Substitutions in a minibinder against an AlpA family transcriptional regulator

The starting design is a 93-residue helical minibinder, modelled with its first helix lying across an AlpA family transcriptional regulator from Chromobacteriaceae.

Starting design: SAKALELYEDLIEETMDAIYRAFYENGVEPTEDSDDAALAALIKSVKARKKLAKIVKKLIKKFKKLAKNHPEVAKESKKNIKKLKKILKKLQQ

Target, possibly one domain of the full protein: MSGILCTMKEIRRLTGFHPATIYRKIKKNEFPEPIKIGTASRWPEEDYAKWRAEYISKQRADPTDKLCE

Predicted complex (target, then binder):
Amino acid sequence: MSGILCTMKEIRRLTGFHPATIYRKIKKNEFPEPIKIGTASRWPEEDYAKWRAEYISKQRADPTDKLCE
Amino acid sequence: SAKALELYEDLIEETMDAIYRAFYENGVEPTEDSDDAALAALIKSVKARKKLAKIVKKLIKKFKKLAKNHPEVAKESKKNIKKLKKILKKLQQ
């Protein structure tokens, strides 16, 4: 189990999300909750990795076009 | 220097994180276009504004230290101190 904690800066670099979007997704249970360290949010790397794997899996299972032509 | 700019950008990101986390923790939903309505809603909660005020004071101290230690980012750091002080005044009304 990794002890690496991702910062907000790192999460934004990896996802491209604005902080408002990240926190909105957390409220909807669509992104892992961070832990607090002082004034900062930190995400365990394994939580981000799990979310990313699930996100990619959902994108691949939902193609942009249906076979309707 | 590249180091000073990196420290400045890290502090900017920490500031954004803290502010948007405060909105989230208090059920306030800011948009990417504007924070004014979100800040006004947050201020209605005495607990929320006091907590954010403590955080903003810490961030002001961090920007002051950065400006003192790294002259090449002092001008930008002082701009952020001014912005944070305006926010702090609203939180302490």

Along helix 1, binder D10, E13 and E25 form salt bridges with the target, while M16, D17, Y20, R21 and Y24 rest against its surface. In the following loop, binder E29 and P30 meet target R24, and binder E32 meets target H18 and T21.

All structures and outcomes here come from computation, and none reflects a measured affinity. Each mutant is made from and compared with the parent, the best design so far, which changes only when a mutant is favored.

1. Binder Y20, in helix 1, lies against target H18, P19, A20 and Y23. What does Y20L do? Result: The mutant is disfavored by the calculation. It cannot be placed on the target with confidence, perhaps because leucine covers less of this patch than the broad tyrosine ring.

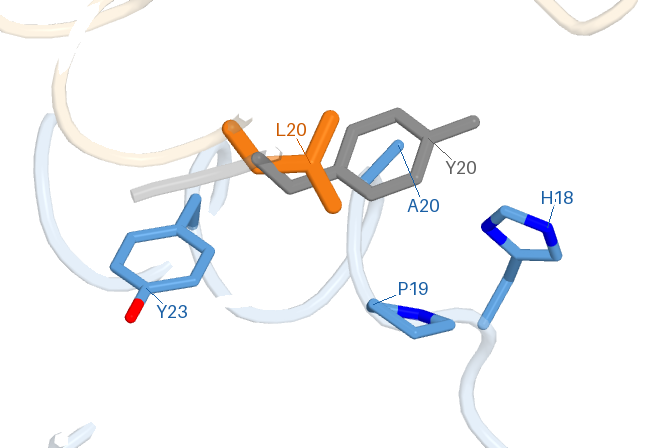
Y20L beside target H18, P19, A20 and Y23, with the old side chain in gray, the new one in orange and target residues in blue. Throughout, dashed lines are the polar contacts of just the one model drawn; the description keeps to bonds found in a majority of the models.

2. Binder R21 touches target Y23 and K36 and hydrogen bonds to S41, while binder E29 forms a salt bridge with target R24. How does R21V/E29L fare? Result: The calculation disfavors the pair. No reliable complex emerges. Losing either arginine's reach or the loop's salt bridge could be responsible, and this mutant cannot separate them.

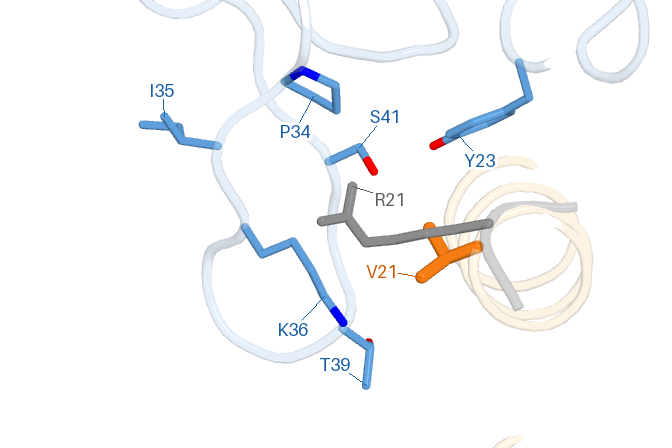
R21V with target Y23, K36 and S41 among the surrounding residues.

3. What if R21F alone replaces that arginine beside target Y23, K36 and S41? Result: This substitution is strongly favored by the calculation, and the mutant becomes the parent. F21 gives up the hydrogen bond but still lies against target Y23 and K36. The ring probably supplies a broad packing surface without putting a positive charge next to the lysine.

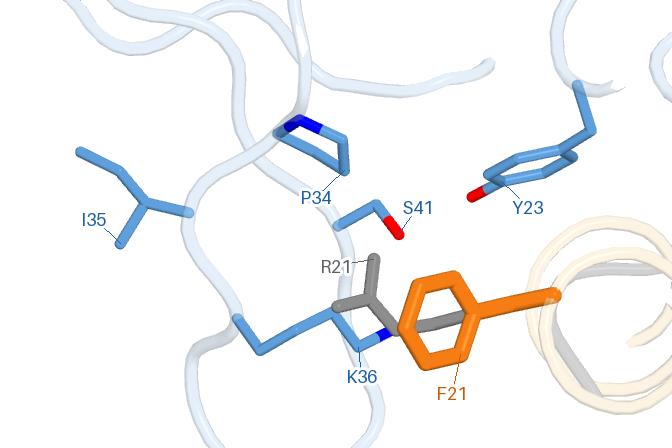
R21F near target Y23, P34, I35, K36 and S41.

4. Binder L59, in helix 3, has no lasting contact with the target. Does L59F make a difference? Result: The calculation favors it, and F59 is carried forward. The ring only grazes target T39, and binder P30 now touches target A20. These small changes do not clearly explain the gain.

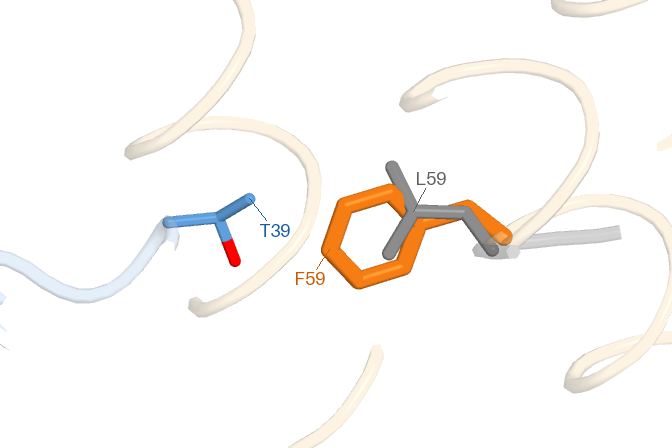
L59F shown with target T39.

5. Binder Y8, in helix 1, makes no consistent target contact, and K58, in helix 3, just brushes target T39. What follows from Y8Q/K58H? Result: Favored by the calculation, both substitutions join the parent. Neither new residue holds a target contact, and binder P30 leaves target A20. The contacts offer no explanation, and neither substitution can be credited alone.

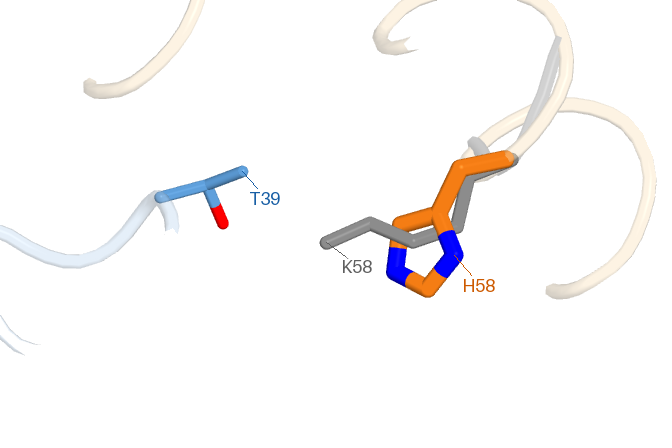
K58H shown with target T39.

6. Binder F59 skims target T39. How does adding a hydroxyl through F59Y affect the design? Result: It is disfavored by the calculation. Y59 hydrogen bonds to target T39, and binder P30 again touches target A20. The cause of the decline is unclear, but an added hydrogen bond evidently does not guarantee a better prediction.

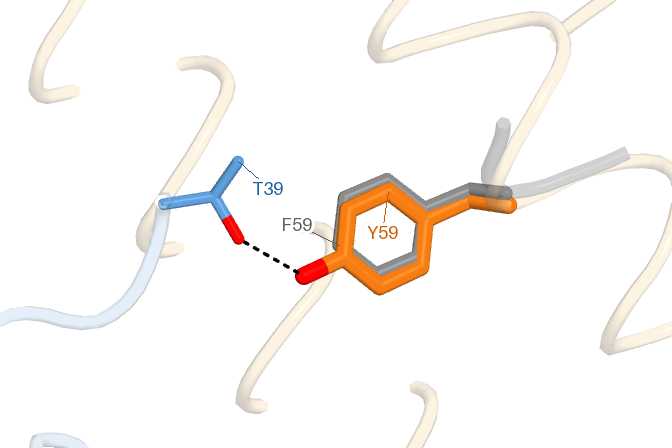
F59Y shown with target T39.

7. In the parent, binder F21 rests on target Y23 and K36, and binder E29 now pairs with target K27. What is the effect of F21R/E29I? Result: The calculation strongly disfavors this mutant. R21 recovers its hydrogen bond to target S41, but it and binder K51 both place positive charge near target K36, which gains a salt bridge to binder E25. I29 touches target R24 in place of the K27 pairing, and a salt bridge from binder E14 to target R42 disappears. Repulsion and lost charge pairs may both contribute.

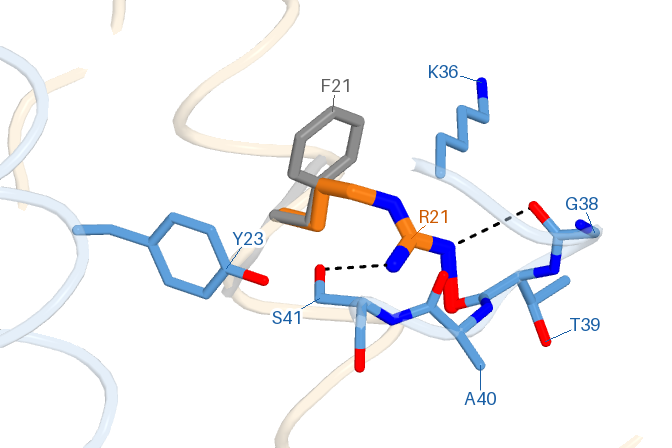
F21R near target Y23, K36, T39 and S41.

8. Binder Y24, in helix 1, sits against target Y23, I26 and K27. What happens when Y24F removes its hydroxyl? Result: The change is disfavored by the calculation. F24 keeps the same neighbors, but the backbone of binder P30 loses its hydrogen bond to target R24. The hydroxyl may help position the adjoining loop indirectly.

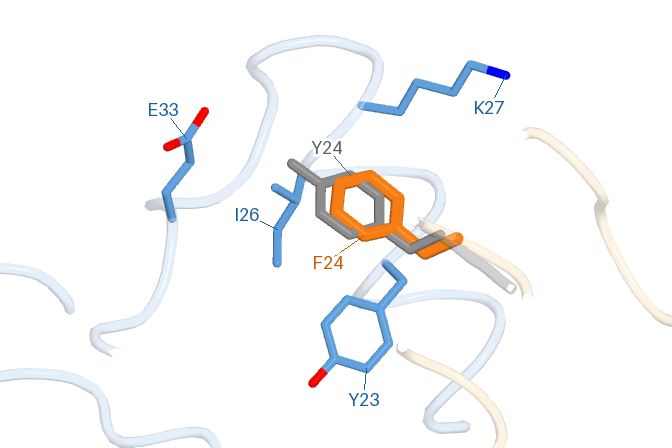
Y24F with target Y23, I26, K27 and E33.

9. F21I exchanges the binder ring that meets target Y23 and K36 for a branched aliphatic group. How does it compare? Result: Isoleucine is strongly disfavored by the calculation. The binder's placement becomes uncertain, suggesting that hydrophobicity alone is insufficient here and that reach and flat shape matter.

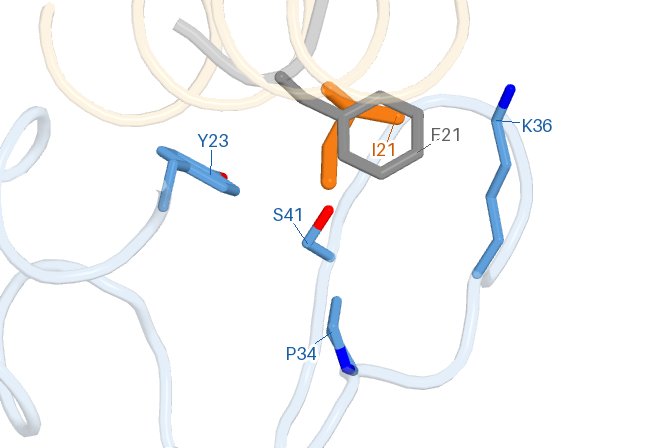
F21I with target Y23, P34, K36 and S41.

10. Binder E14 pairs with target R42. Binder D17 nestles against target M8 and S41, hydrogen bonding to Y23 and to both the side chain and backbone of S41. Where does E14Q/D17M leave the design? Result: It is disfavored by a wide margin, and the calculation yields no dependable arrangement. Methionine cannot reproduce aspartate's hydrogen bonds, and glutamine lacks the charge for a salt bridge. Either loss, or both, could be the cause.

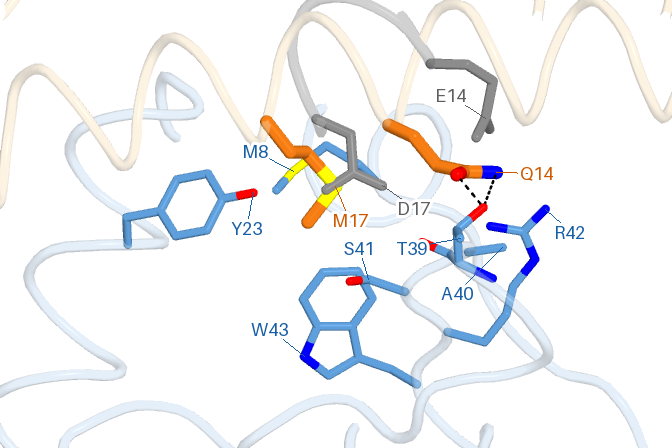
D17M and E14Q near target M8, Y23, S41 and R42.

11. Binder F59 makes only glancing contact with target T39. What does the smaller, polar side chain of F59N bring? Result: The calculation is essentially indifferent, so the parent keeps F59. N59 has no persistent target contact. A ring appears unnecessary here, though the contacts do not show why asparagine matches phenylalanine when leucine and tyrosine fall short.

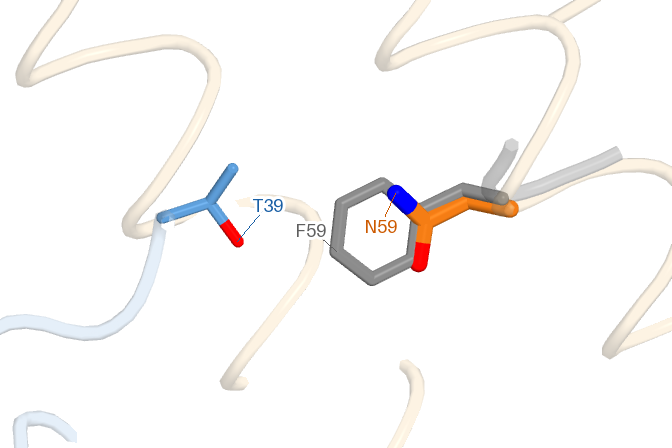
F59N shown with target T39.

12. Binder E13 lies along target K9 and R12, forming a salt bridge with the latter, and binder Y20 covers target H18, P19, A20 and Y23. How does E13D/Y20I perform? Result: The pair is heavily disfavored by the calculation. D13 retains the salt bridge but loses its packing, and I20 no longer reaches target H18, although binder P30 picks up target A20. The shorter side chains probably cover too little surface, which agrees with Y20L, but their separate shares are unknown.

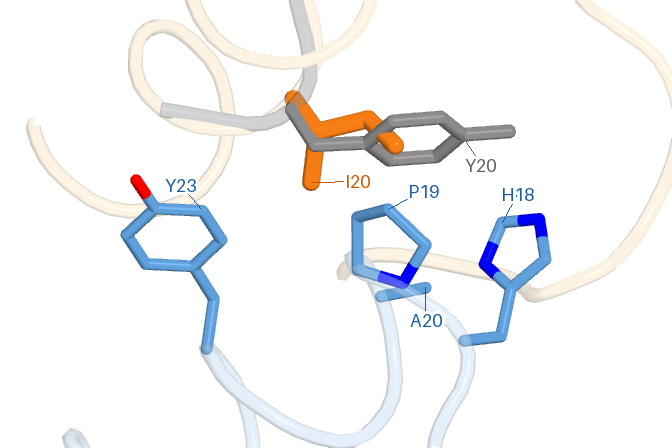
Y20I with target H18, P19, A20 and Y23.

13. With binder E29 left in place, what does F21R do at the contact with target Y23 and K36? Result: On its own, the reversion is strongly disfavored by the calculation. R21 touches both residues and hydrogen bonds to target S41, and binder E25 pairs with target K36. These polar gains seem unable to offset placing arginine's positive charge beside that lysine.

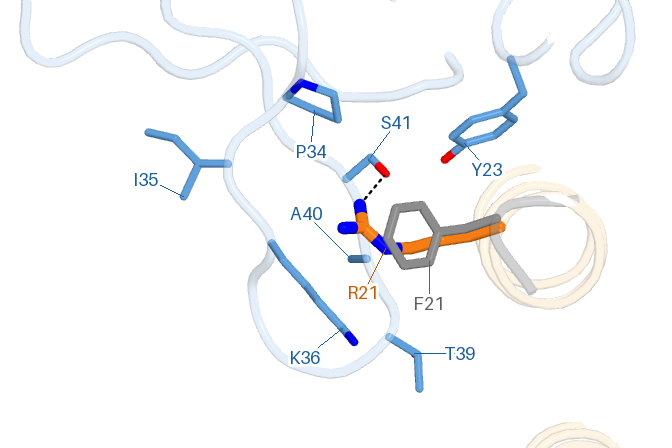
F21R near target Y23, P34, I35, K36 and S41.

14. In helix 1, binder D10 forms a salt bridge with target K9, and binder M16 leans on target P19. What comes of D10Y/M16F? Result: The calculation disfavors the combination. Y10 trades the salt bridge for a hydrogen bond to target R42, F16 makes no sustained contact, and binder P30 gains target A20. The lost charge pair, the lost methionine packing or both may account for the decline.

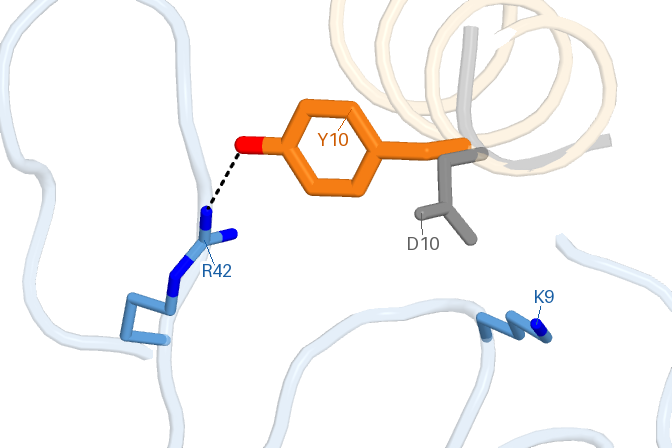
D10Y with target K9 and R42.

15. Binder F21 lies against target Y23 and the positively charged K36. How does a negative charge, introduced by F21E, fare there? Result: Glutamate is sharply disfavored by the calculation. The complex is too uncertain to assign contacts. Any attraction to the lysine apparently fails to replace the ring's packing.

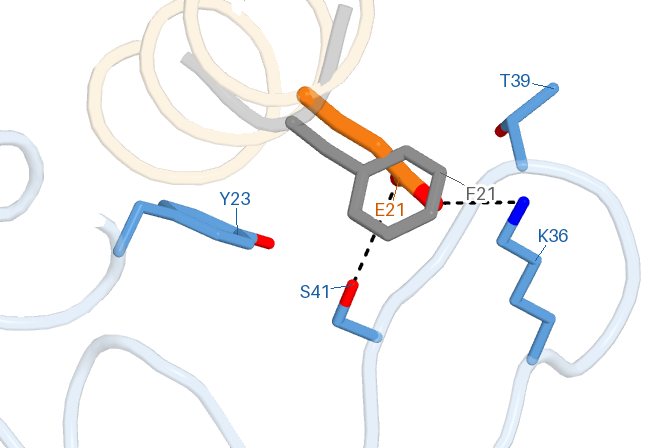
F21E with target Y23, K36, T39 and S41.

16. Binder E29 reaches from the loop to form a salt bridge with target K27. What does E29W change? Result: The mutant is neither favored nor disfavored by the calculation, and E29 stays. W29 lies against target R24 and K27 and makes a backbone hydrogen bond to R24. These contacts plausibly compensate for the missing salt bridge.

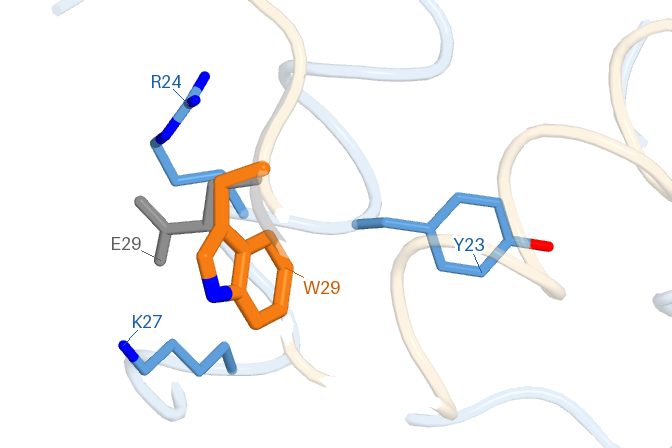
E29W with target Y23, R24 and K27.

17. Binder Y24 spans target Y23, I26 and K27. What happens with the flexible, polar side chain of Y24Q? Result: The calculation disfavors it strongly. Q24 touches only target Y23, while binder P30 gains target A20. Since Y24F preserves the packing and costs less, the ring's contact with target I26 and K27 probably supplies much of this position's value.

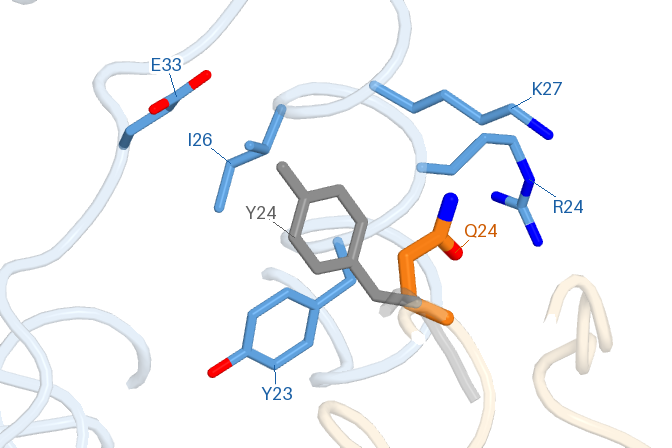
Y24Q with target Y23, R24, I26, K27 and E33.

The best design overall carries Y8Q/R21F/K58H/L59F. It is strongly favored over the starting design by the calculation, and its interface is predicted with confidence.

Final design: SAKALELQEDLIEETMDAIYFAFYENGVEPTEDSDDAALAALIKSVKARKKLAKIVKHFIKKFKKLAKNHPEVAKESKKNIKKLKKILKKLQQ

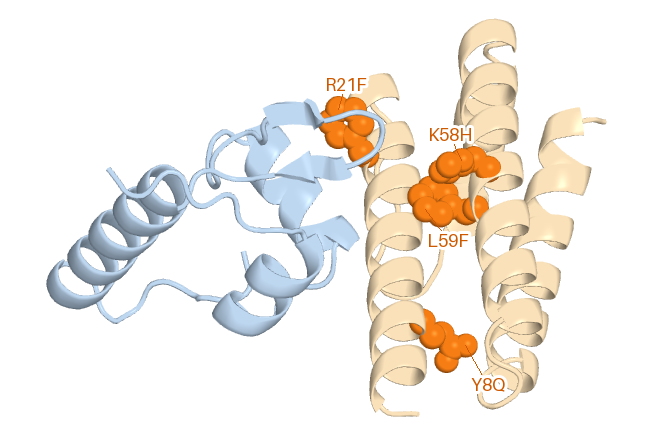
The whole final complex, with the target in pale blue, the binder in pale orange and side chains that differ from the start as orange spheres.

Against this target, the predictions favor a helix that sets aromatic rings around target Y23. The clearest preference is for phenylalanine at binder position 21, beside target K36, where arginine, glutamate and isoleucine all do far worse. Tyrosine is preferred at binder position 20, over target H18, P19 and A20, and at position 24, against target I26 and K27.

Around these rings, the favored design offers acidic side chains. Binder D17 hydrogen bonds to target Y23 and S41, while binder E9 and D10 pair with target K9, binder E13 with target R12, and binder E14 with target R42. Binder M16 adds packing against target P19. Support for keeping D10, E13, E14, M16 and D17 comes from paired substitutions, so their individual importance is less certain.

There is more latitude at binder position 29, which accepts glutamate or tryptophan, and at 59, which accepts phenylalanine or asparagine but does worse with leucine or tyrosine. The predictions chiefly argue against replacing the central rings with smaller side chains, putting a charge at binder position 21, and giving up aromatic packing for an extra hydrogen bond.